How does a small helical binder grip a surface that mixes greasy side chains with charged ones? The target, a YdhG-like domain-containing protein from Pseudomonadota, presents leucines on a helix and tyrosines on loops, among lysines, an arginine and a few acidic residues. A partner has to cover nonpolar surface while accommodating the polar groups around it. All structures and binding outcomes here are computed predictions, not experimental measurements.

Target sequence: MAKKSIQELLDDVRLLGDEQFSLLEPVRALVKQTIPAVTEEVKYGGIMFSSGQPFCGVFAYKHHVSVEFSNGARIPDSLGHLEGAGKGRRHIKLHSAEDINTKKLAHYLPLALEAARGAA

Starting minibinder, 76 residues: MVEYSSLNEAEKKLVDLFIEVIRLIRGSSGLSEKEREKQNETILRKMDDLEDLLEDLDDDERRAANEYIMQWYASQ

Computed backbone of the complex, before any changes:
Amino acid sequence: MAKKSIQELLDDVRLLGDEQFSLLEPVRALVKQTIPAVTEEVKYGGIMFSSGQPFCGVFAYKHHVSVEFSNGARIPDSLGHLEGAGKGRRHIKLHSAEDINTKKLAHYLPLALEAARGAA
Amino acid sequence: MVEYSSLNEAEKKLVDLFIEVIRLIRGSSGLSEKEREKQNETILRKMDDLEDLLEDLDDDERRAANEYIMQWYASQ
Repeated sequence: MAKKSIQELLDDVRLLGDEQFSLLEPVRALVKQTIPAVTEEVKYGGIMFSSGQPFCGVFAYKHHVSVEFSNGARIPDSLGHLEGAGKGRRHIKLHSAEDINTKKLAHYLPLALEAARGAA
Repeated sequence: MVEYSSLNEAEKKLVDLFIEVIRLIRGSSGLSEKEREKQNETILRKMDDLEDLLEDLDDDERRAANEYIMQWYASQ
């Protein structure tokens, strides 16, 4: 059931457009590569990733992919790429595949997981 | 199981818009190229609206909406 829901989401995003799919898939792959053994579930047209705790959501929108960190306020952000003013949630908006590297997404992923696990 | 009637107004707005968007995406395959382009513009604008709605929901509201959406997926 969860596998079928993820595949349905990916199929829907591909039907929407190659632009959205071509940005979503590399981001999804990076999360799975960076954090082994994550679980995935569909949320609101996007993917929520968990490893013991939910730590990051990936959402495709009209002109960007948003990578949302539920405990982003706890992430040390010396690089300055986190956006958002909420109580705990922060995000990074990616407008192209190049942004994955230039906004250092791989740097934030393990920090987001650590923040989610340490929010005790 | 989460019942639609148990959702608050903000949760209902999110769930309704999400389902509308998915149905529009899935309905696009039968359209002409020009009709599809116009519908994709509408879909993409509604996806931006989803982003705004998500920003307004707290963690508990997001969880309730997600449980309903997962049930909806399972029933498809």

Each variant is made from, and compared with, the parent sequence, meaning the best design up to that point.

## A74G

A74G: keep or toss, binding-wise?

Result: Either, as predicted binding is about the same. A74, on the binder's third helix, rests against target M1, which glycine only grazes. That methyl contact seems to count for little, and the parent sequence keeps alanine.

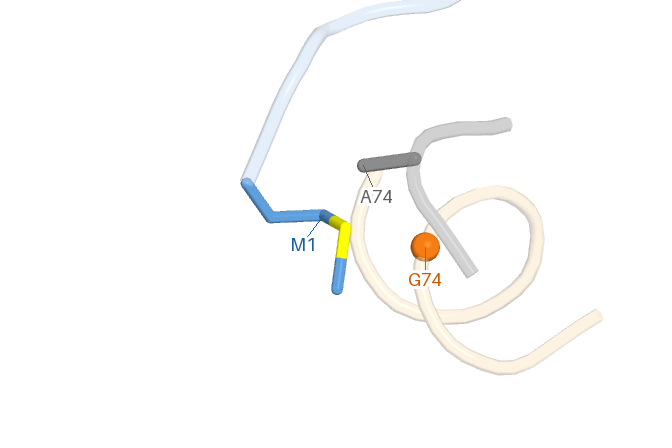
A74G beside target M1, with the old side chain in gray, the new residue in orange and the target in blue. The close-ups each come from a single predicted structure, whose polar contacts are dashed; the discussion ignores those that don't recur across predictions.

## F18H

Is the F18H variant a weaker or stronger partner for the target?

Result: Far stronger, the prediction says. F18, on the binder's first helix, lies against target Y44 and G45, whereas the smaller, more polar histidine only brushes G45. Elsewhere, binder N66 gains a hydrogen bond to the backbone of target Y44 as binder R62 loses one. Binder Y73 settles against target K4, although binder R26 also brings a like charge near that lysine.

The gain may come from letting the third helix sit differently, since histidine itself touches so little. F18H is carried forward.

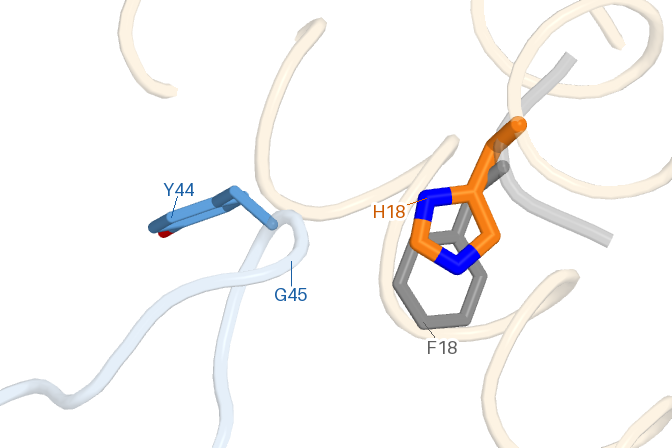
F18H with target Y44 and G45.

## N66A

Does N66A reduce how well the binder holds onto the target?

Result: Yes, the predicted hold is greatly reduced. On the third helix, binder N66 contacts target K43 and Y44 and hydrogen-bonds to the Y44 backbone. Alanine retains only the packing against Y44. Losing the amide's bond, its reach or both probably explains the drop, and N66 stays.

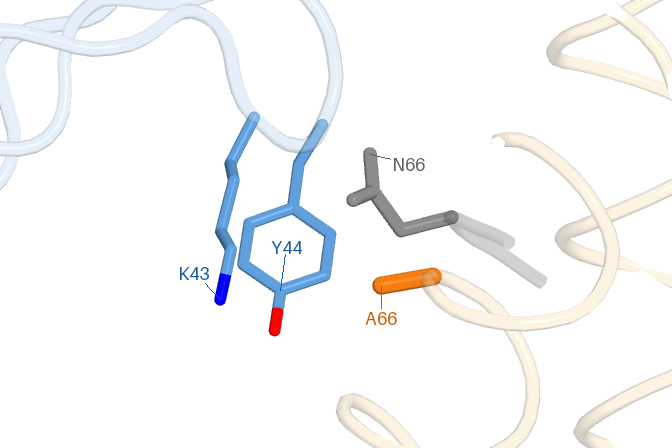
N66A with target K43 and Y44.

## R63E

Is the R63E variant predicted to bind the target more strongly?

Result: Yes, it is. Binder R63, on the third helix, hardly reaches target Y44. Glutamate hydrogen-bonds to that tyrosine and forms a salt bridge with target K43, while binder N40 gains a hydrogen bond to the backbone of target L16. The benefit could come from the new bonds or from removing a positive charge near a lysine. R63E joins the parent sequence.

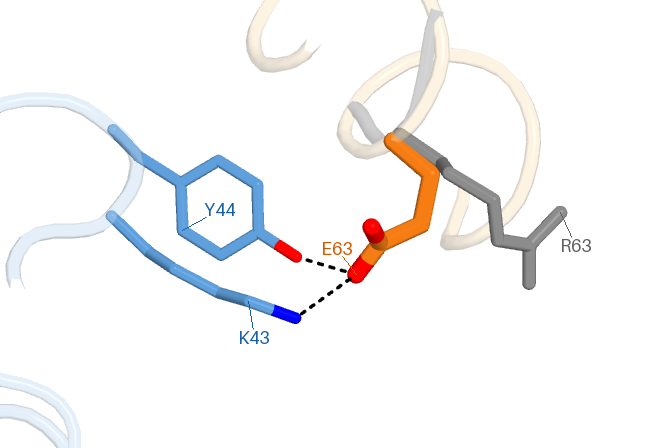
R63E with target K43 and Y44.

## Y73L

Would Y73L be a step backward for this binder?

Result: Yes, modelled binding worsens sharply. Near the end of the third helix, binder Y73 both lies against target K4 and hydrogen-bonds to it. Leucine still touches the lysine but loses the bond, and new contacts from binder H18 and N40 do not compensate. Tyrosine probably suits lysine by offering a ring for its carbon chain and a hydroxyl for bonding. Y73 stays.

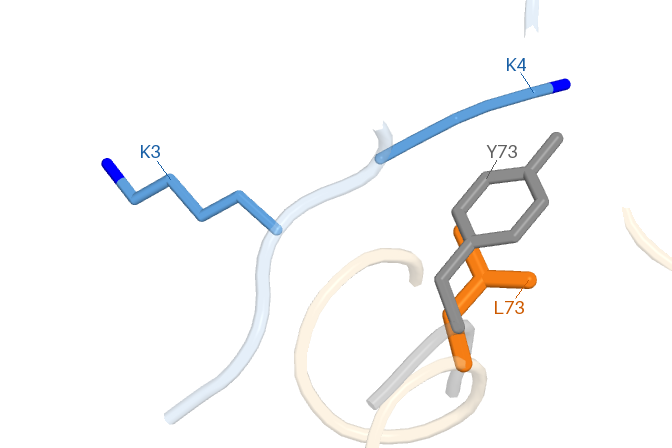
Y73L with target K3 and K4.

## L44A

L44A: keep or toss, binding-wise?

Result: Keep; predicted binding improves. Binder L44, on the second helix, touches target L16, Q20 and K62, while alanine reaches only K62. Binder N40 and M47 now also meet that lysine, and binder E63 leans on target Y44. In exchange, binder I25 loses contact with target D12, and binder N40 and I43 lose theirs with target L16.

A smaller side chain may let the helix settle toward the target's K62 loop. L44A is carried forward.

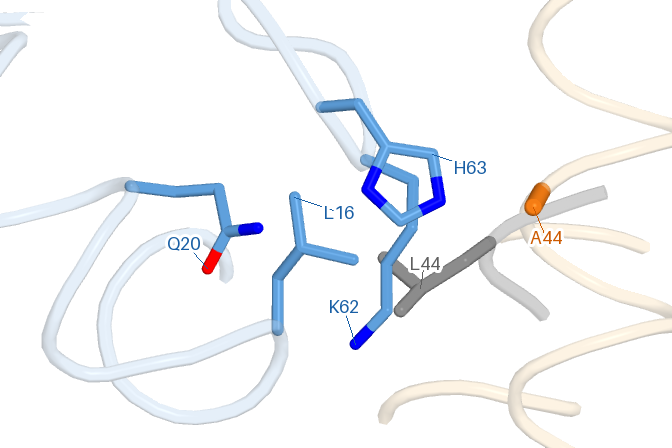
Binder change L44A with target L16, Q20, K62 and H63.

## E63I

Is the E63I variant a weaker or stronger partner for the target?

Result: Neither, by prediction. Isoleucine gives up the salt bridge to target K43 and the hydrogen bond to target Y44, which it merely skims. This suggests that the earlier gain at binder position 63 owes more to removing arginine than to glutamate's bonds. The parent sequence retains E63.

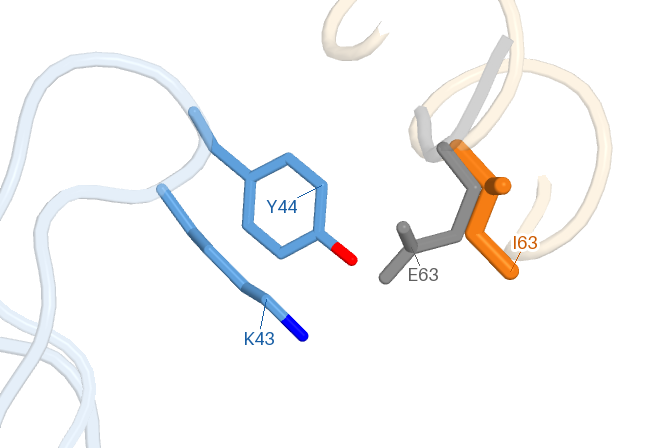
E63I with target K43 and Y44.

## N66L

Does N66L loosen the binder's hold on the target?

Result: Yes, the computed hold is much weaker. Leucine preserves the packing against target K43 and Y44 but cannot hydrogen-bond to the Y44 backbone. Binder E63 also stops packing against Y44, and binder M70 leaves target K4. Alanine and leucine both fare badly despite their different sizes, which points to the missing hydrogen bond as the shared cause. N66 stays.

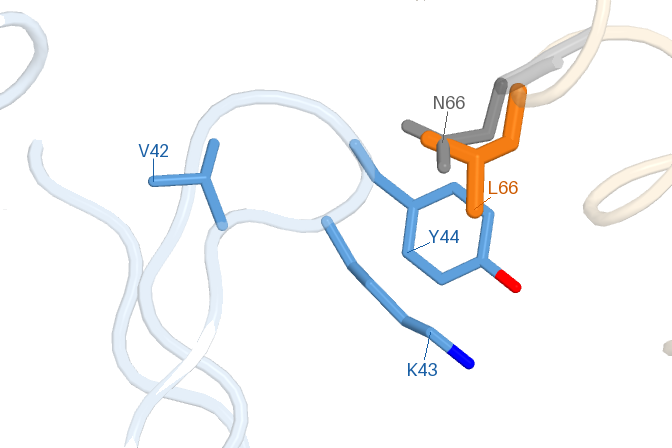
N66L with target V42, K43 and Y44.

## I25F

Is the I25F variant predicted to bind the target more strongly?

Result: No, it is expected to bind more weakly. Binder I25, on the first helix, sits against target L15 and L16, and phenylalanine does too. The rigid ring may fit this aliphatic patch less well, but the contacts do not explain the loss. I25 stays.

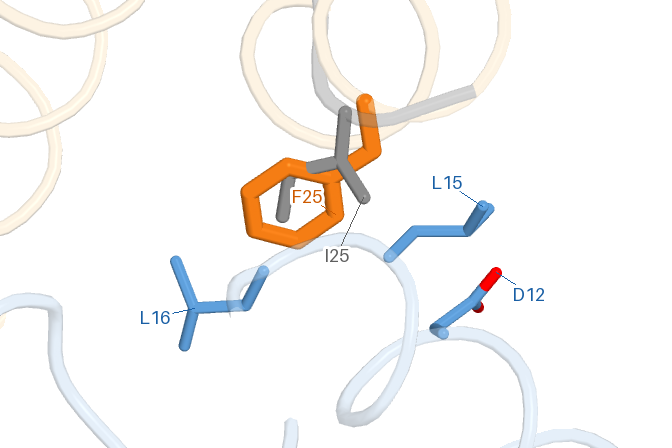
I25F with target D12, L15 and L16.

## E55R

Would E55R be a step backward for this binder?

Result: No, in predicted binding it is more like standing still. Binder position 55, on the second helix, hydrogen-bonds to target R89 through its backbone with either residue. Arginine adds packing and a hydrogen bond with target H91, and binder E51 gains a bond to target S66. However, the new positive charge lies near target K93, which may cancel those gains. E55 stays.

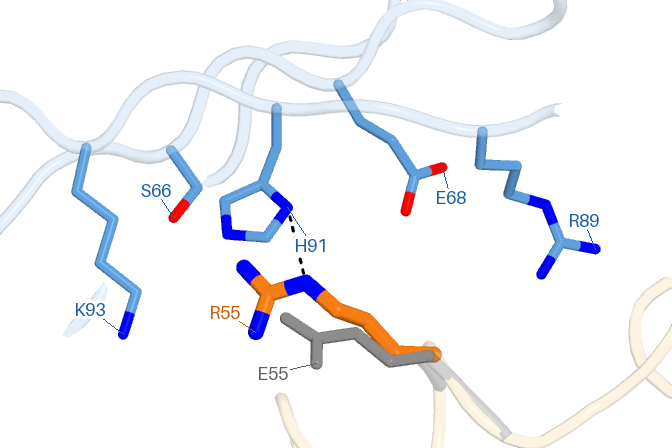
E55R with target S66, E68, R89, H91 and K93.

## L54V

L54V: keep or toss, binding-wise?

Result: Either, since modelled binding hardly moves. Binder L54, on the second helix, touches target Y44 and F59, while the shorter valine reaches only F59. Binder E51 gains packing with target H64, and binder E55 forms a salt bridge with target K93, perhaps making up the difference. The parent sequence keeps L54.

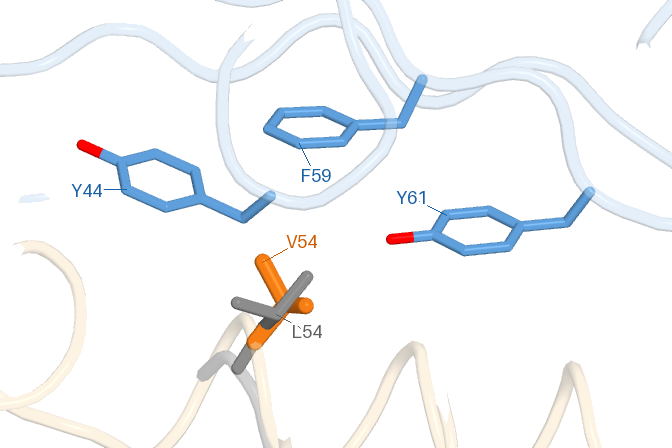
L54V with target Y44, F59 and Y61.

## M47V

Is the M47V variant a weaker or stronger partner for the target?

Result: Weaker, according to the prediction. From the second helix, binder M47 spans target L16, Y61 and K62. Valine no longer reaches L16. Binder I25 also trades target L15 and L16 for D12, and binder N40 stops packing against target K62. Methionine's long, flexible chain seems better able to bridge the target's helix and loop, and M47 stays.

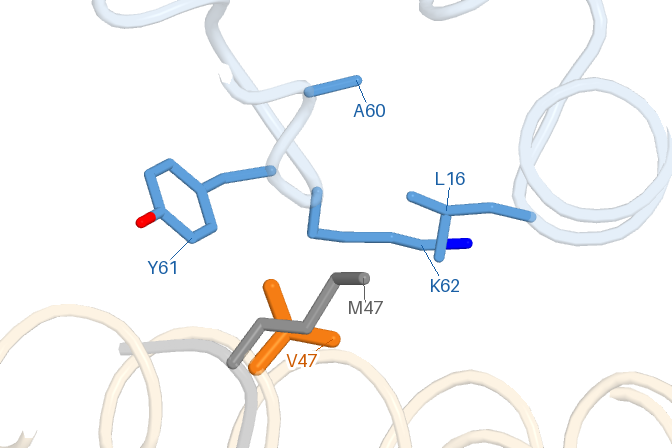
M47V with target L16, A60, Y61 and K62.

## A74S

May I ask whether A74S reduces the binder's hold on the target?

Result: No, the predicted hold is essentially unaffected. In this parent sequence, binder A74 rests against target A2. Serine replaces that contact with a hydrogen bond to the A2 backbone. Together with the glycine variant, this suggests a helix end tolerant of small residues. A74 stays.

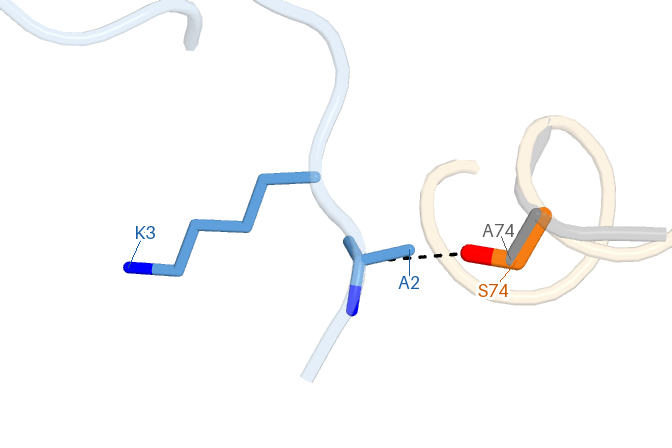
A74S with target A2 and K3.

## D59I

Is the D59I variant predicted to bind the target more strongly?

Result: No, predicted binding is comparable. Binder D59, early in the third helix, forms a salt bridge with target R89, while isoleucine makes only glancing contact with target Y44 and R89. Salt bridges often add little because both charges must shed water to pair, which may be the case here. D59 stays.

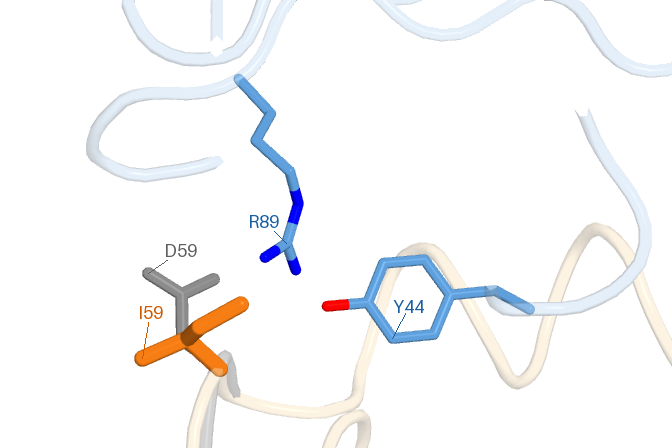
D59I with target Y44 and R89.

## L57F

Would L57F be a step backward for this binder?

Result: Yes, computed binding worsens. Binder L57 lies in the loop between the second and third helices, and its backbone hydrogen bond to target R89 survives the change. Nearby, binder L54 loses contact with target Y44 and F59, though binder E55 gains a salt bridge with target K93. The bulkier ring may act indirectly by disturbing its neighbors' packing. L57 stays.

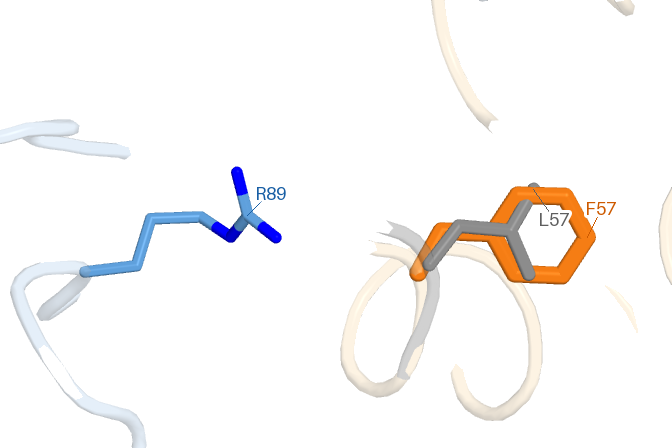
L57F with target R89.

## E63Q

E63Q: keep or toss, binding-wise?

Result: Either, with predicted binding much the same. Glutamine resembles glutamate without the charge, and it only brushes target K43 and Y44, losing the salt bridge and hydrogen bond. Like isoleucine, it supports the inference that avoiding arginine matters more than forming those bonds. E63 stays.

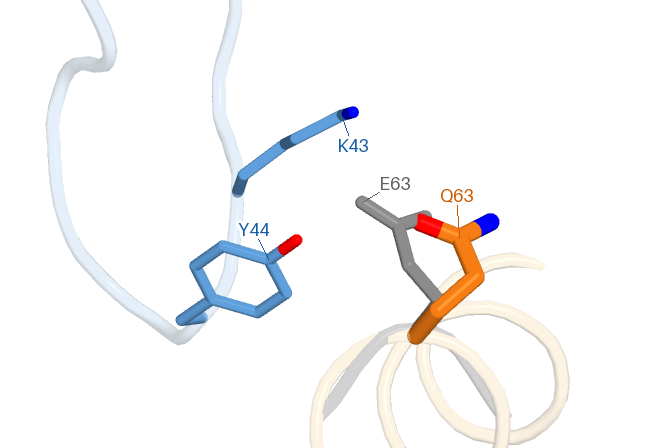
E63Q with target K43 and Y44.

## D48E

Is the D48E variant a weaker or stronger partner for the target?

Result: Apparently neither, as modelled. Binder D48, on the second helix, makes no consistent target contact in the parent sequence, and neither does glutamate. Lengthening the side chain while preserving its charge seems to leave the interface alone. D48 stays.

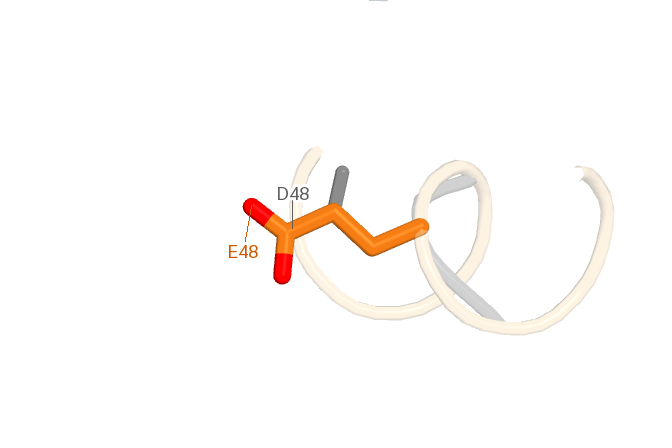
D48E, with no target residue near enough to be drawn.

## What does this target want from a binder?

The best design overall carries F18H+L44A+R63E. It is predicted to bind far better than the starting design, and its interface is modelled with confidence.

Final sequence: MVEYSSLNEAEKKLVDLHIEVIRLIRGSSGLSEKEREKQNETIARKMDDLEDLLEDLDDDEREAANEYIMQWYASQ

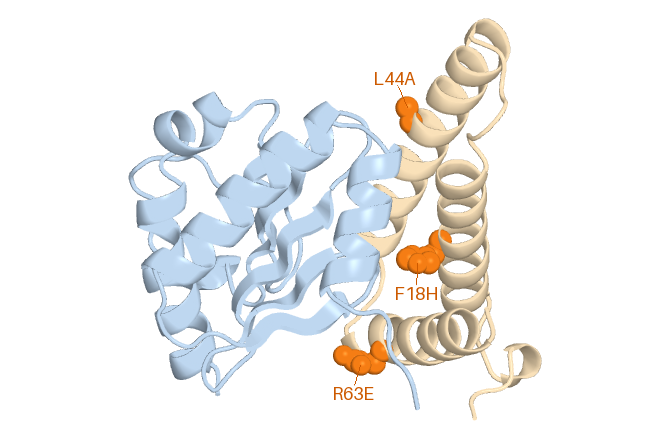
The final complex, with the target in pale blue, the binder in pale orange and the side chains of F18H+L44A+R63E as orange spheres.

The predictions most strongly favor two hydrogen-bonding side chains on the binder's third helix: asparagine at 66 for the backbone of target Y44, and tyrosine at 73 for target K4. The nonpolar replacements tried at these positions cost heavily, even when packing survives.

At the target's L15 and L16 patch, they favor isoleucine over phenylalanine at binder position 25, and the reach of methionine over valine at 47. Binder E51 and R62 form salt bridges with target K93 and E68 respectively, though no variant tests their worth.

More contact is not always better. On the binder, histidine is favored over phenylalanine at 18 and alanine over leucine at 44, apparently because other residues can then engage. Binder position 63 accepts glutamate, glutamine or isoleucine, and the changes tried at 48, 54, 55, 59 and 74 make little predicted difference. The predictions argue against arginine at binder position 63, phenylalanine at 18, 25 or 57, and above all giving up N66 or Y73.